The target was a CENP-V/GFA domain-containing protein from Sphingomonadales.

Target sequence: MGLTGGCLCGNIRYELTTDPLMCVTCHCKNCQRQAGSALSIIVGVPEGSVTVEGEVKTYNDKGDSGATVRRQFCGDCGSPVFTLVEHPPGVMFIKAGTLDDTSSLKPAFHCYTKSKQDWVELGDIPGFETVPDAL

Starting nanobody, numbered sequentially along the chain: QVQLQESGGGLVQPGGSLRLSCAASGRDDILLISSWFRQAPGKEREFVATASWNYDSTFYADSVQGRFTVSRDNAKNTVYLQMNSLKPEDTAVYYCAIFAVSYKRGFRWYWGQGTQVTVSS

The two are predicted to dock like this:
């Protein structure tokens, strides 16, 4: 029933007790760097819906608005796994690439297309040029 | 921008039911997540329930699981909270909150003004 995932080396494993609340992409340069990819894909879930085994490391960062962003990753293999924000309360974000099965994911929109790599095709999914504090 | 109008609060006896509504208006935003929060006198605001606007996902606080149901009517841009088996400890002002995104405003939470629910004999 619940979706599962983890880091590359397997030291971090997690399970969701519910389906995702949202799925979006971010094309900003910070997301490109943090994900090591042309874009980041994030899945929003209720904070209480995630059971985690293993130890995460946290990088304390700030978004463009100055809001605190806590980027959690595996200290052994480097996989980024979670992003926690102080606002809004009760929602956390999972890096979609760490899910075991991503076949049902459909992003609702693209964020920060101002920085999108030219060769990435958006299709019919709507995009926003700049959306501050995109995760 | 999104504007929220809550309704459906009131006075009810323990064991009774109420249905709260939260109607969202405003056409520039894509609505993503709708949530209900409540605040009892002298206490901090606490999470009650959430629903995805575009998926079938819902999630509930432990204190209301099995008694409250969140639903939505996308044609009316309205989210509902059905509250059954009400207890005195459910007495609070209930707030609707919607997480949305727009070209002009980015990601934002919009909050309603609240509706009072009182459970007493």
């Amino acid at each position: 029933m619940g979706l599962t995932g983890g880091c590359l080396c397997g030291n971090i494993r997690y399970e969701l007790t519910t389906d995702p609340l949202m799925c979006v992409t971010c094309h900003c340069k910070n997301c490109q760097r943090q994900a090591g990819s042309a874009l980041s894909i994030i899945v929003g879930v209720p904070e209480g819906s995630v059971t985690v085994e293993g130890e995460v490391k946290t990088y304390n960062d700030k978004g463009d608005s100055g809001a605190t962003v806590r980027r959690q990753f595996c200290g052994d293999c480097g996989s980024p796994v979670f992003t926690l924000v102080e606002h809004p309360p009760g929602v956390m974000f999972i890096k979609a690439g760490t899910l075991d099965d991503t076949s049902s994911l459909k992003p609702a929109f693209h964020c920060y297309t101002k920085s999108k790599q030219d060769w990435v095709e958006l299709g019919d999914i709507p995009g926003f040029e700049t959306v501050p504090d995109a995760l | 921008q999104v504007q929220l109008q809550e309704s459906g609060g009131g006075l009810v006896q323990p064991g009774g039911s109420l249905r709260l509504s939260c109607a969202a208006s405003g056409r520039d935003d894509i609505l993503l997540i709708s949530s209900w929060f409540r605040q009892a006198p002298g206490k901090e605001r606490e999470f009650v329930a959430t629903a995805s606007w575009n998926y079938d996902s819902t999630f509930y606080a432990d204190s209301v699981q099995g008694r409250f149901t969140v639903s939505r009517d996308n044609a009316k841009n309205t989210v509902y909270l059905q509250m059954n088996s009400l207890k005195p400890e459910d007495t609070a002002v209930y707030y609707c909150a919607i997480f949305a995104v727009s070209y002009k405003r980015g990601f934002r939470w919009y909050w309603g003004q609240g509706t009072q629910v009182t459970v007493s004999s």

All structures and binding outcomes here are predictions from modelled interfaces, not measurements.

The first variant changed binder Ser52 to Trp and Tyr103 to Ile, and its predicted grip on the target was greatly loosened. Ser52, in CDR2, had lain against target Leu21 and hydrogen-bonded to its backbone. Tyr103, in CDR3, had met target Phe128 and bonded to the Gly127 backbone. The variant could not be placed reliably, so crowding by the tryptophan was only a plausible explanation.

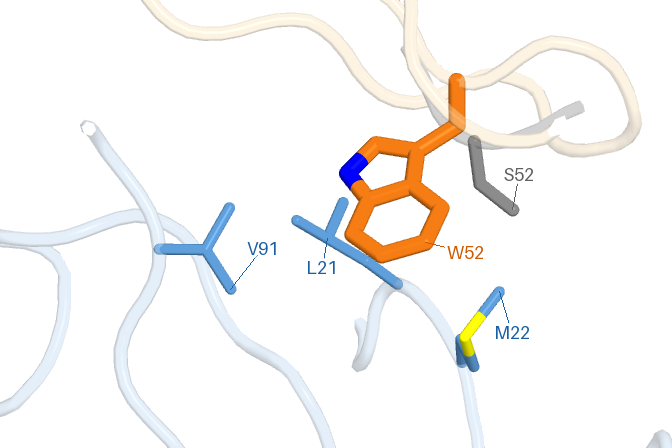
Binder Ser52 to Trp near target Leu21, Met22 and Val91, with the old side chain gray, the new one orange and target residues blue. In every panel, a dashed line is a polar contact in that particular model; the text counts only contacts that most of the models share.

With Tyr55 to Leu and Phe59 to Leu in CDR2, the binder was predicted to bind worse. Tyr55 had covered target Leu21 and Met22 and bonded to the Lys106 backbone, while Phe59 had rested on target Pro46, Gly48 and Ser49. No dependable pose emerged, but leucine offers neither a ring's broad face nor a hydroxyl.

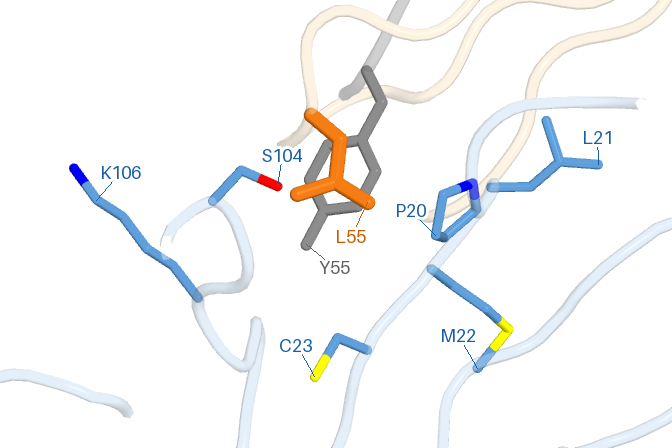
Binder Tyr55 to Leu beside target Leu21, Met22 and Lys106.

For the binder carrying Ser102 to Asn, predicted association was on par with the starting design. Both small polar residues only grazed target Phe128, so this CDR3 position had little to gain or lose.

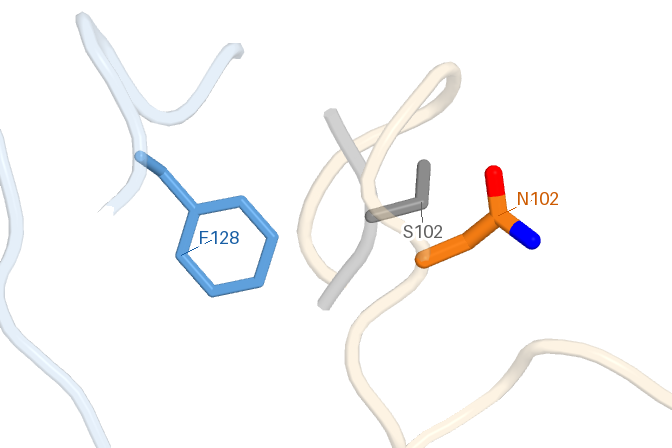
Binder Ser102 to Asn near target Phe128.

Ser52 to Tyr with Ser57 to Met appeared, in the model, to compromise binding severely. Ser57 had sat against target Asp19 and Leu21 and bonded to the Pro20 backbone, next to Ser52's bond with Leu21. The variant's pose was uncertain, but both variants with a ring at 52 had now fared badly, hinting that this stretch of backbone suited small hydrogen-bonding partners.

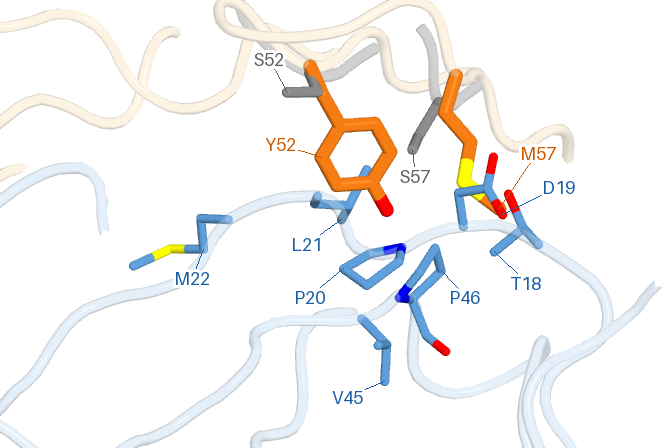
Binder Ser52 to Tyr and Ser57 to Met, laid onto the earlier pose beside target Asp19, Pro20 and Leu21.

Changing Tyr103 to Ser and Trp109 to Thr in CDR3 tightened the predicted grip. Ser103 gave up the tyrosine's contacts with target Gly127 and Phe128 and merely brushed Thr130. Thr109 met target His87, where the tryptophan had met Pro88. Shedding bulk may have let the loop settle more comfortably. This variant became the current lead.

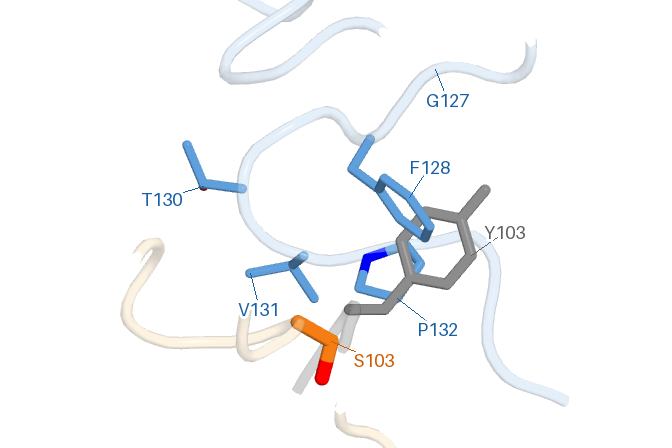
Binder Tyr103 to Ser near target Gly127, Phe128 and Thr130.

Reverting Ser103 to Tyr gave a binder expected to bind about as well as the current lead. The ring regained target Phe128 without evident benefit. Since this variant differed from the start only by Thr109, it pointed to that change as the source of the previous gain. Ser103 stayed.

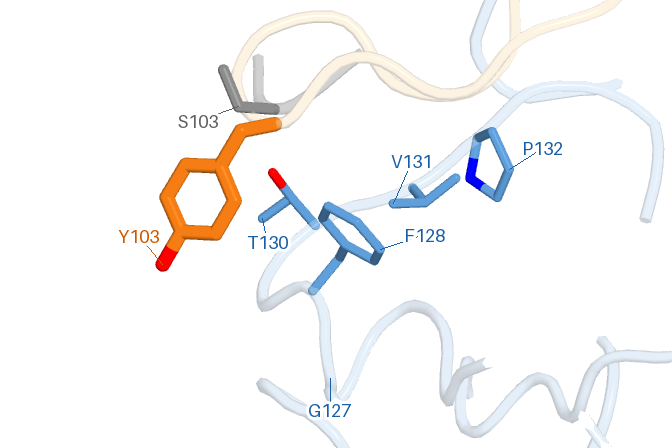
Binder Ser103 to Tyr near target Phe128 and Thr130.

With Ile33 to Leu and Ser103 to Pro, modelled association was disfavored relative to the current lead. In CDR1, Ile33 had touched target Leu21, Met22 and Val91, and leucine, branched differently, missed Val91. Pro103 reached target Phe128 but may have constrained its loop. Binder Thr50 also lost target Pro46, and Ser57 a bond to the Asp19 backbone. Either change could have been responsible.

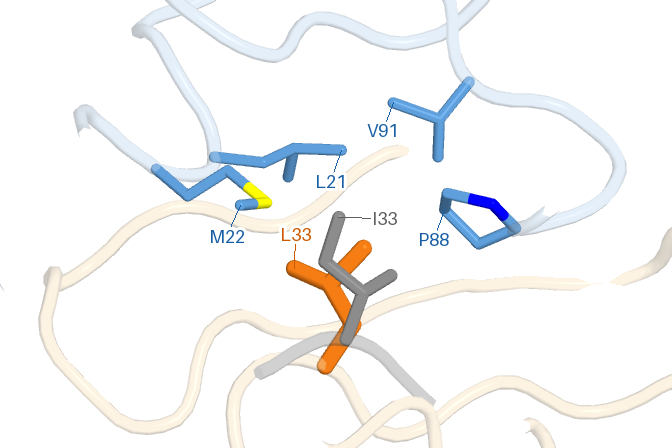
Binder Ile33 to Leu beside target Leu21, Met22 and Val91.

Ser102 to Asp appeared neutral for predicted binding and was not kept. The serine had no consistent partner and the aspartate only skimmed target Phe128, so the new charge presumably stayed in solvent.

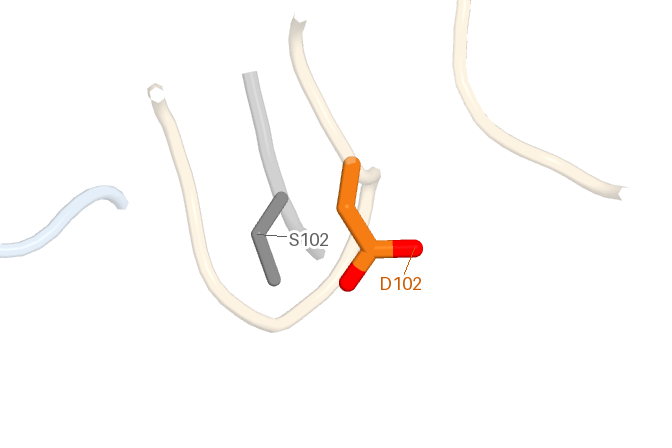
Binder Ser102 to Asp, with no target residue close enough to be drawn.

The binder was next altered by Asp29 to Glu and Ser102 to Asn, which strengthened its computed hold. Neither old residue had engaged the target consistently. Glu29, in CDR1, now brushed target Ala134, and Asn102 brushed Val131, Pro132 and Asp133, all in the C-terminal tail. Such light contacts did not fully explain the gain, and Asn102 alone had been neutral in the starting design. Both changes entered the current lead.

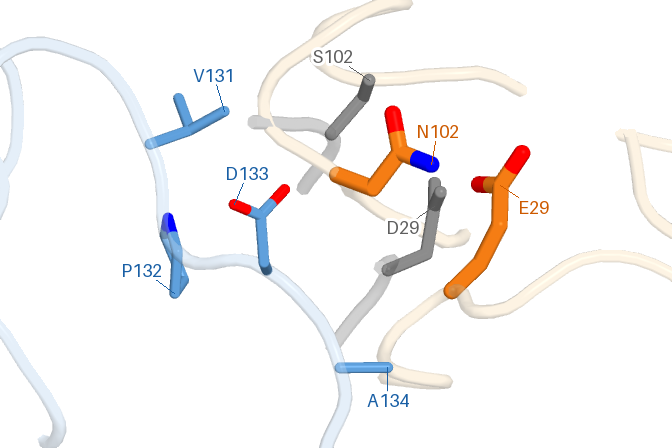
Binder Asp29 to Glu and Ser102 to Asn near target Val131, Pro132, Asp133 and Ala134.

The Asn54 to Leu variant was predicted to bind better. This CDR2 asparagine had lacked a regular partner, whereas leucine nestled against target Met22 and Ala108, probably burying nonpolar surface that suited it better than an amide. Binder Tyr55 gained a bond to the target Cys23 backbone and Ile30 reached Leu135, although binder Leu32 eased off Met22. Leu54 joined the current lead.

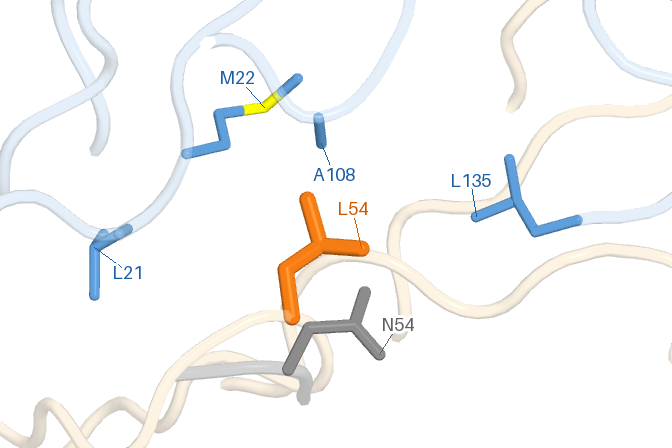
Binder Asn54 to Leu beside target Met22 and Ala108.

For Tyr55 to Asn with Phe59 to Val, predicted association was strongly disfavored. Asn55 bonded to the backbone of target Pro20 and Leu21, but gave up the ring's cover of Leu21 and Met22 and the bonds to Cys23 and Lys106. Val59 kept target Thr18 and Pro46 but fell short of Gly48 and Ser49. Binder Thr58 also lost its backbone bond to Thr18, suggesting that CDR2 had loosened more widely.

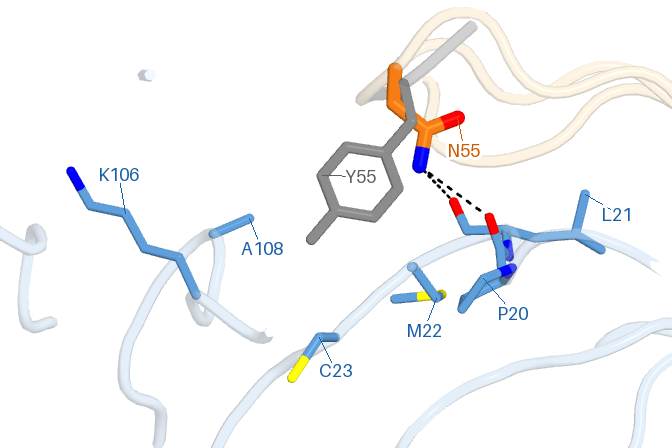
Binder Tyr55 to Asn among target Pro20, Leu21, Met22, Cys23 and Lys106.

Tyr55 to Asn with Gly106 to Tyr appeared to weaken modelled binding. Asn55 bonded only to the target Pro20 backbone, and the new CDR3 tyrosine just skirted target Thr130, Val131 and Asp133. The pose shifted, and binder Ile30 left target Pro132, Asp133 and Ala134 for Phe128. Every variant lacking Tyr55 had fared worse, though each carried a second change.

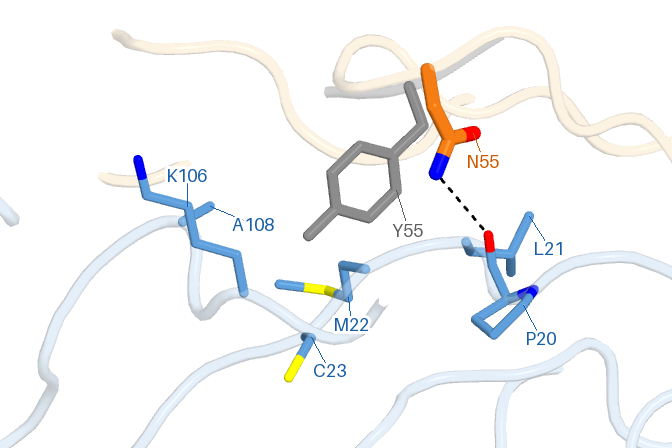
Binder Tyr55 to Asn near target Pro20, Met22 and Lys106.

Changing Leu54 to Gly and Phe99 to Leu greatly loosened the predicted grip. Glycine had no side chain to offer target Met22 and Ala108, while Leu99, in CDR3, kept target Pro88 but lost Met22. That methionine was thus stripped of two hydrophobic partners, a likely cost. Binder Ile30 again lost its contacts with target Pro132 through Ala134.

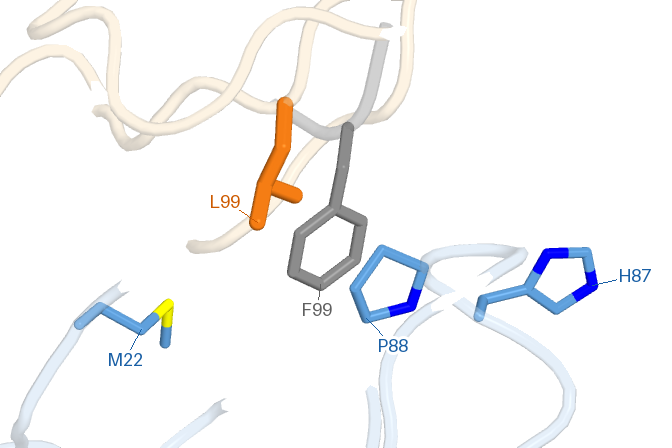
Binder Phe99 to Leu near target Met22, His87 and Pro88.

The Ser103 to Arg variant was expected to bind worse. In the current lead, Ser103 hydrogen-bonded to target Asp133 through both backbone and side chain. Arginine formed no salt bridge with that aspartate and lay against Phe128 instead, while binder Ile30 slipped from the same tail residues. A position once indifferent to serine or tyrosine seemed to matter now that it held the tail.

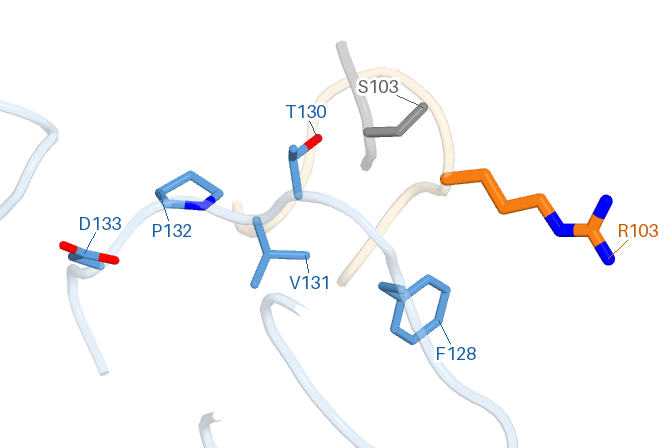
Binder Ser103 to Arg near target Phe128 and Asp133.

With Leu32 to Arg and Phe99 to Leu, computed association fell far below that of the current lead. Leu32, in CDR1, had lightly touched target Met22 and Phe109, and arginine kept only the latter, bringing a charge to a nonpolar patch. Leu99 retained both target Met22 and Pro88 this time, so lost Met22 contact there could not explain both poor Leu99 variants. Binder Ile30 lost the same tail contacts.

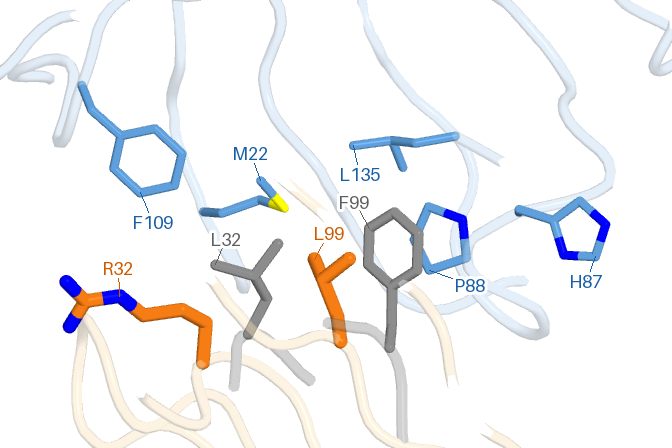
Binder Leu32 to Arg and Phe99 to Leu near target Met22, Pro88 and Phe109.

Phe107 to Leu appeared to compromise predicted binding. The CDR3 ring had spanned target Cys111 and Val131. Leucine kept Val131 and added Phe109, Pro132 and Leu135, but lost Cys111, and binder Ile30 let go of Pro132 through Ala134. The ring's shape apparently mattered more than having extra neighbors.

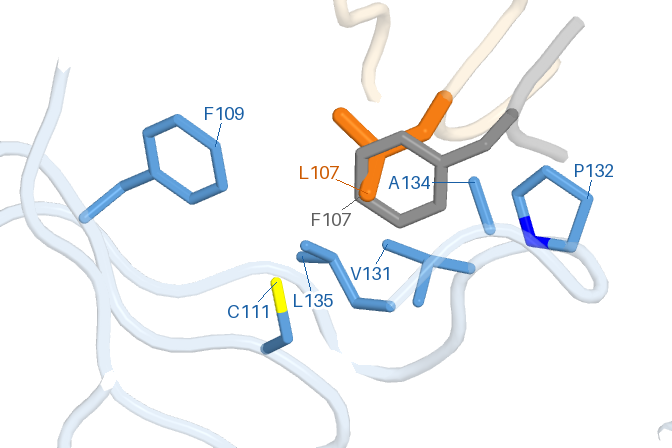
Binder Phe107 to Leu among target Phe109, Cys111, Val131, Pro132 and Leu135.

Altering Ser103 to Tyr and Phe107 to Met weakened the modelled hold. Tyr103 traded the bonds to target Asp133 for contact with Phe128. Met107 left target Cys111 and Val131 for Phe109 and Leu135, and binder Ile30 lost its usual tail contacts. Both changes echoed earlier losses, though their shares could not be separated.

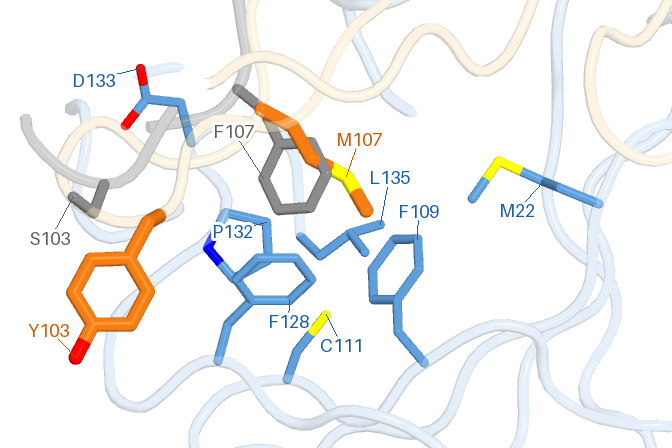
Binder Ser103 to Tyr and Phe107 to Met near target Phe109, Cys111, Phe128 and Asp133.

The Leu32 to Val variant was predicted to bind worse. Valine sat more firmly against target Met22 but no longer touched Phe109, and binder Ile30 once more lost Pro132 through Ala134. That loss had followed so many different changes that it suggested an easily disturbed tail, and the local contacts alone did not explain the result.

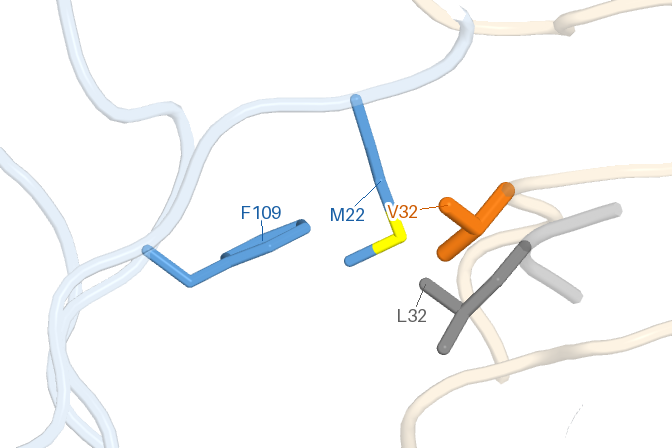
Binder Leu32 to Val near target Met22 and Phe109.

The best design overall combined Asp29 to Glu, Asn54 to Leu, Ser102 to Asn, Tyr103 to Ser and Trp109 to Thr. It was predicted to bind far better than the start, with a confidently modelled interface.

Final sequence: QVQLQESGGGLVQPGGSLRLSCAASGRDEILLISSWFRQAPGKEREFVATASWLYDSTFYADSVQGRFTVSRDNAKNTVYLQMNSLKPEDTAVYYCAIFAVNSKRGFRTYWGQGTQVTVSS

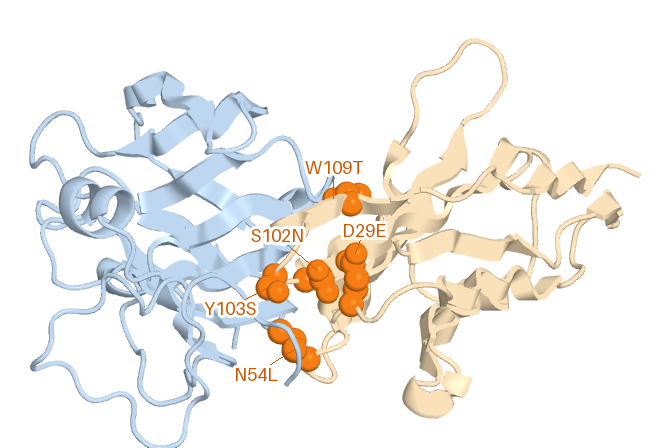
The final complex, with the target pale blue, the binder pale orange and side chains that differ from the start as orange spheres.

The predictions favored hydrophobic cover around target Leu21 and Met22, supplied by binder Ile33, Leu54, Tyr55 and Phe99, with the tyrosine also bonding to the target backbone. They favored small hydroxyl residues at binder 52 and 57 against the backbone of target Pro20 and Leu21, and a ring at binder 59 over target Pro46, Gly48 and Ser49. Much of that evidence came from paired changes. Near target Pro88 and Pro89, threonine suited binder 109 better than tryptophan.

At the target's C-terminal end, the models preferred binder Ile30 along Pro132 through Leu135, Ser103 bonded to Asp133, and Phe107 against Cys111 and Val131. Binder 102 tolerated the small polar residues tried. The predictions argued against bulk at binder 52 and 57, removing the rings at 55, 59, 99 or 107, replacing Leu32 with arginine or valine, and giving up the target's tail for contact with Phe128.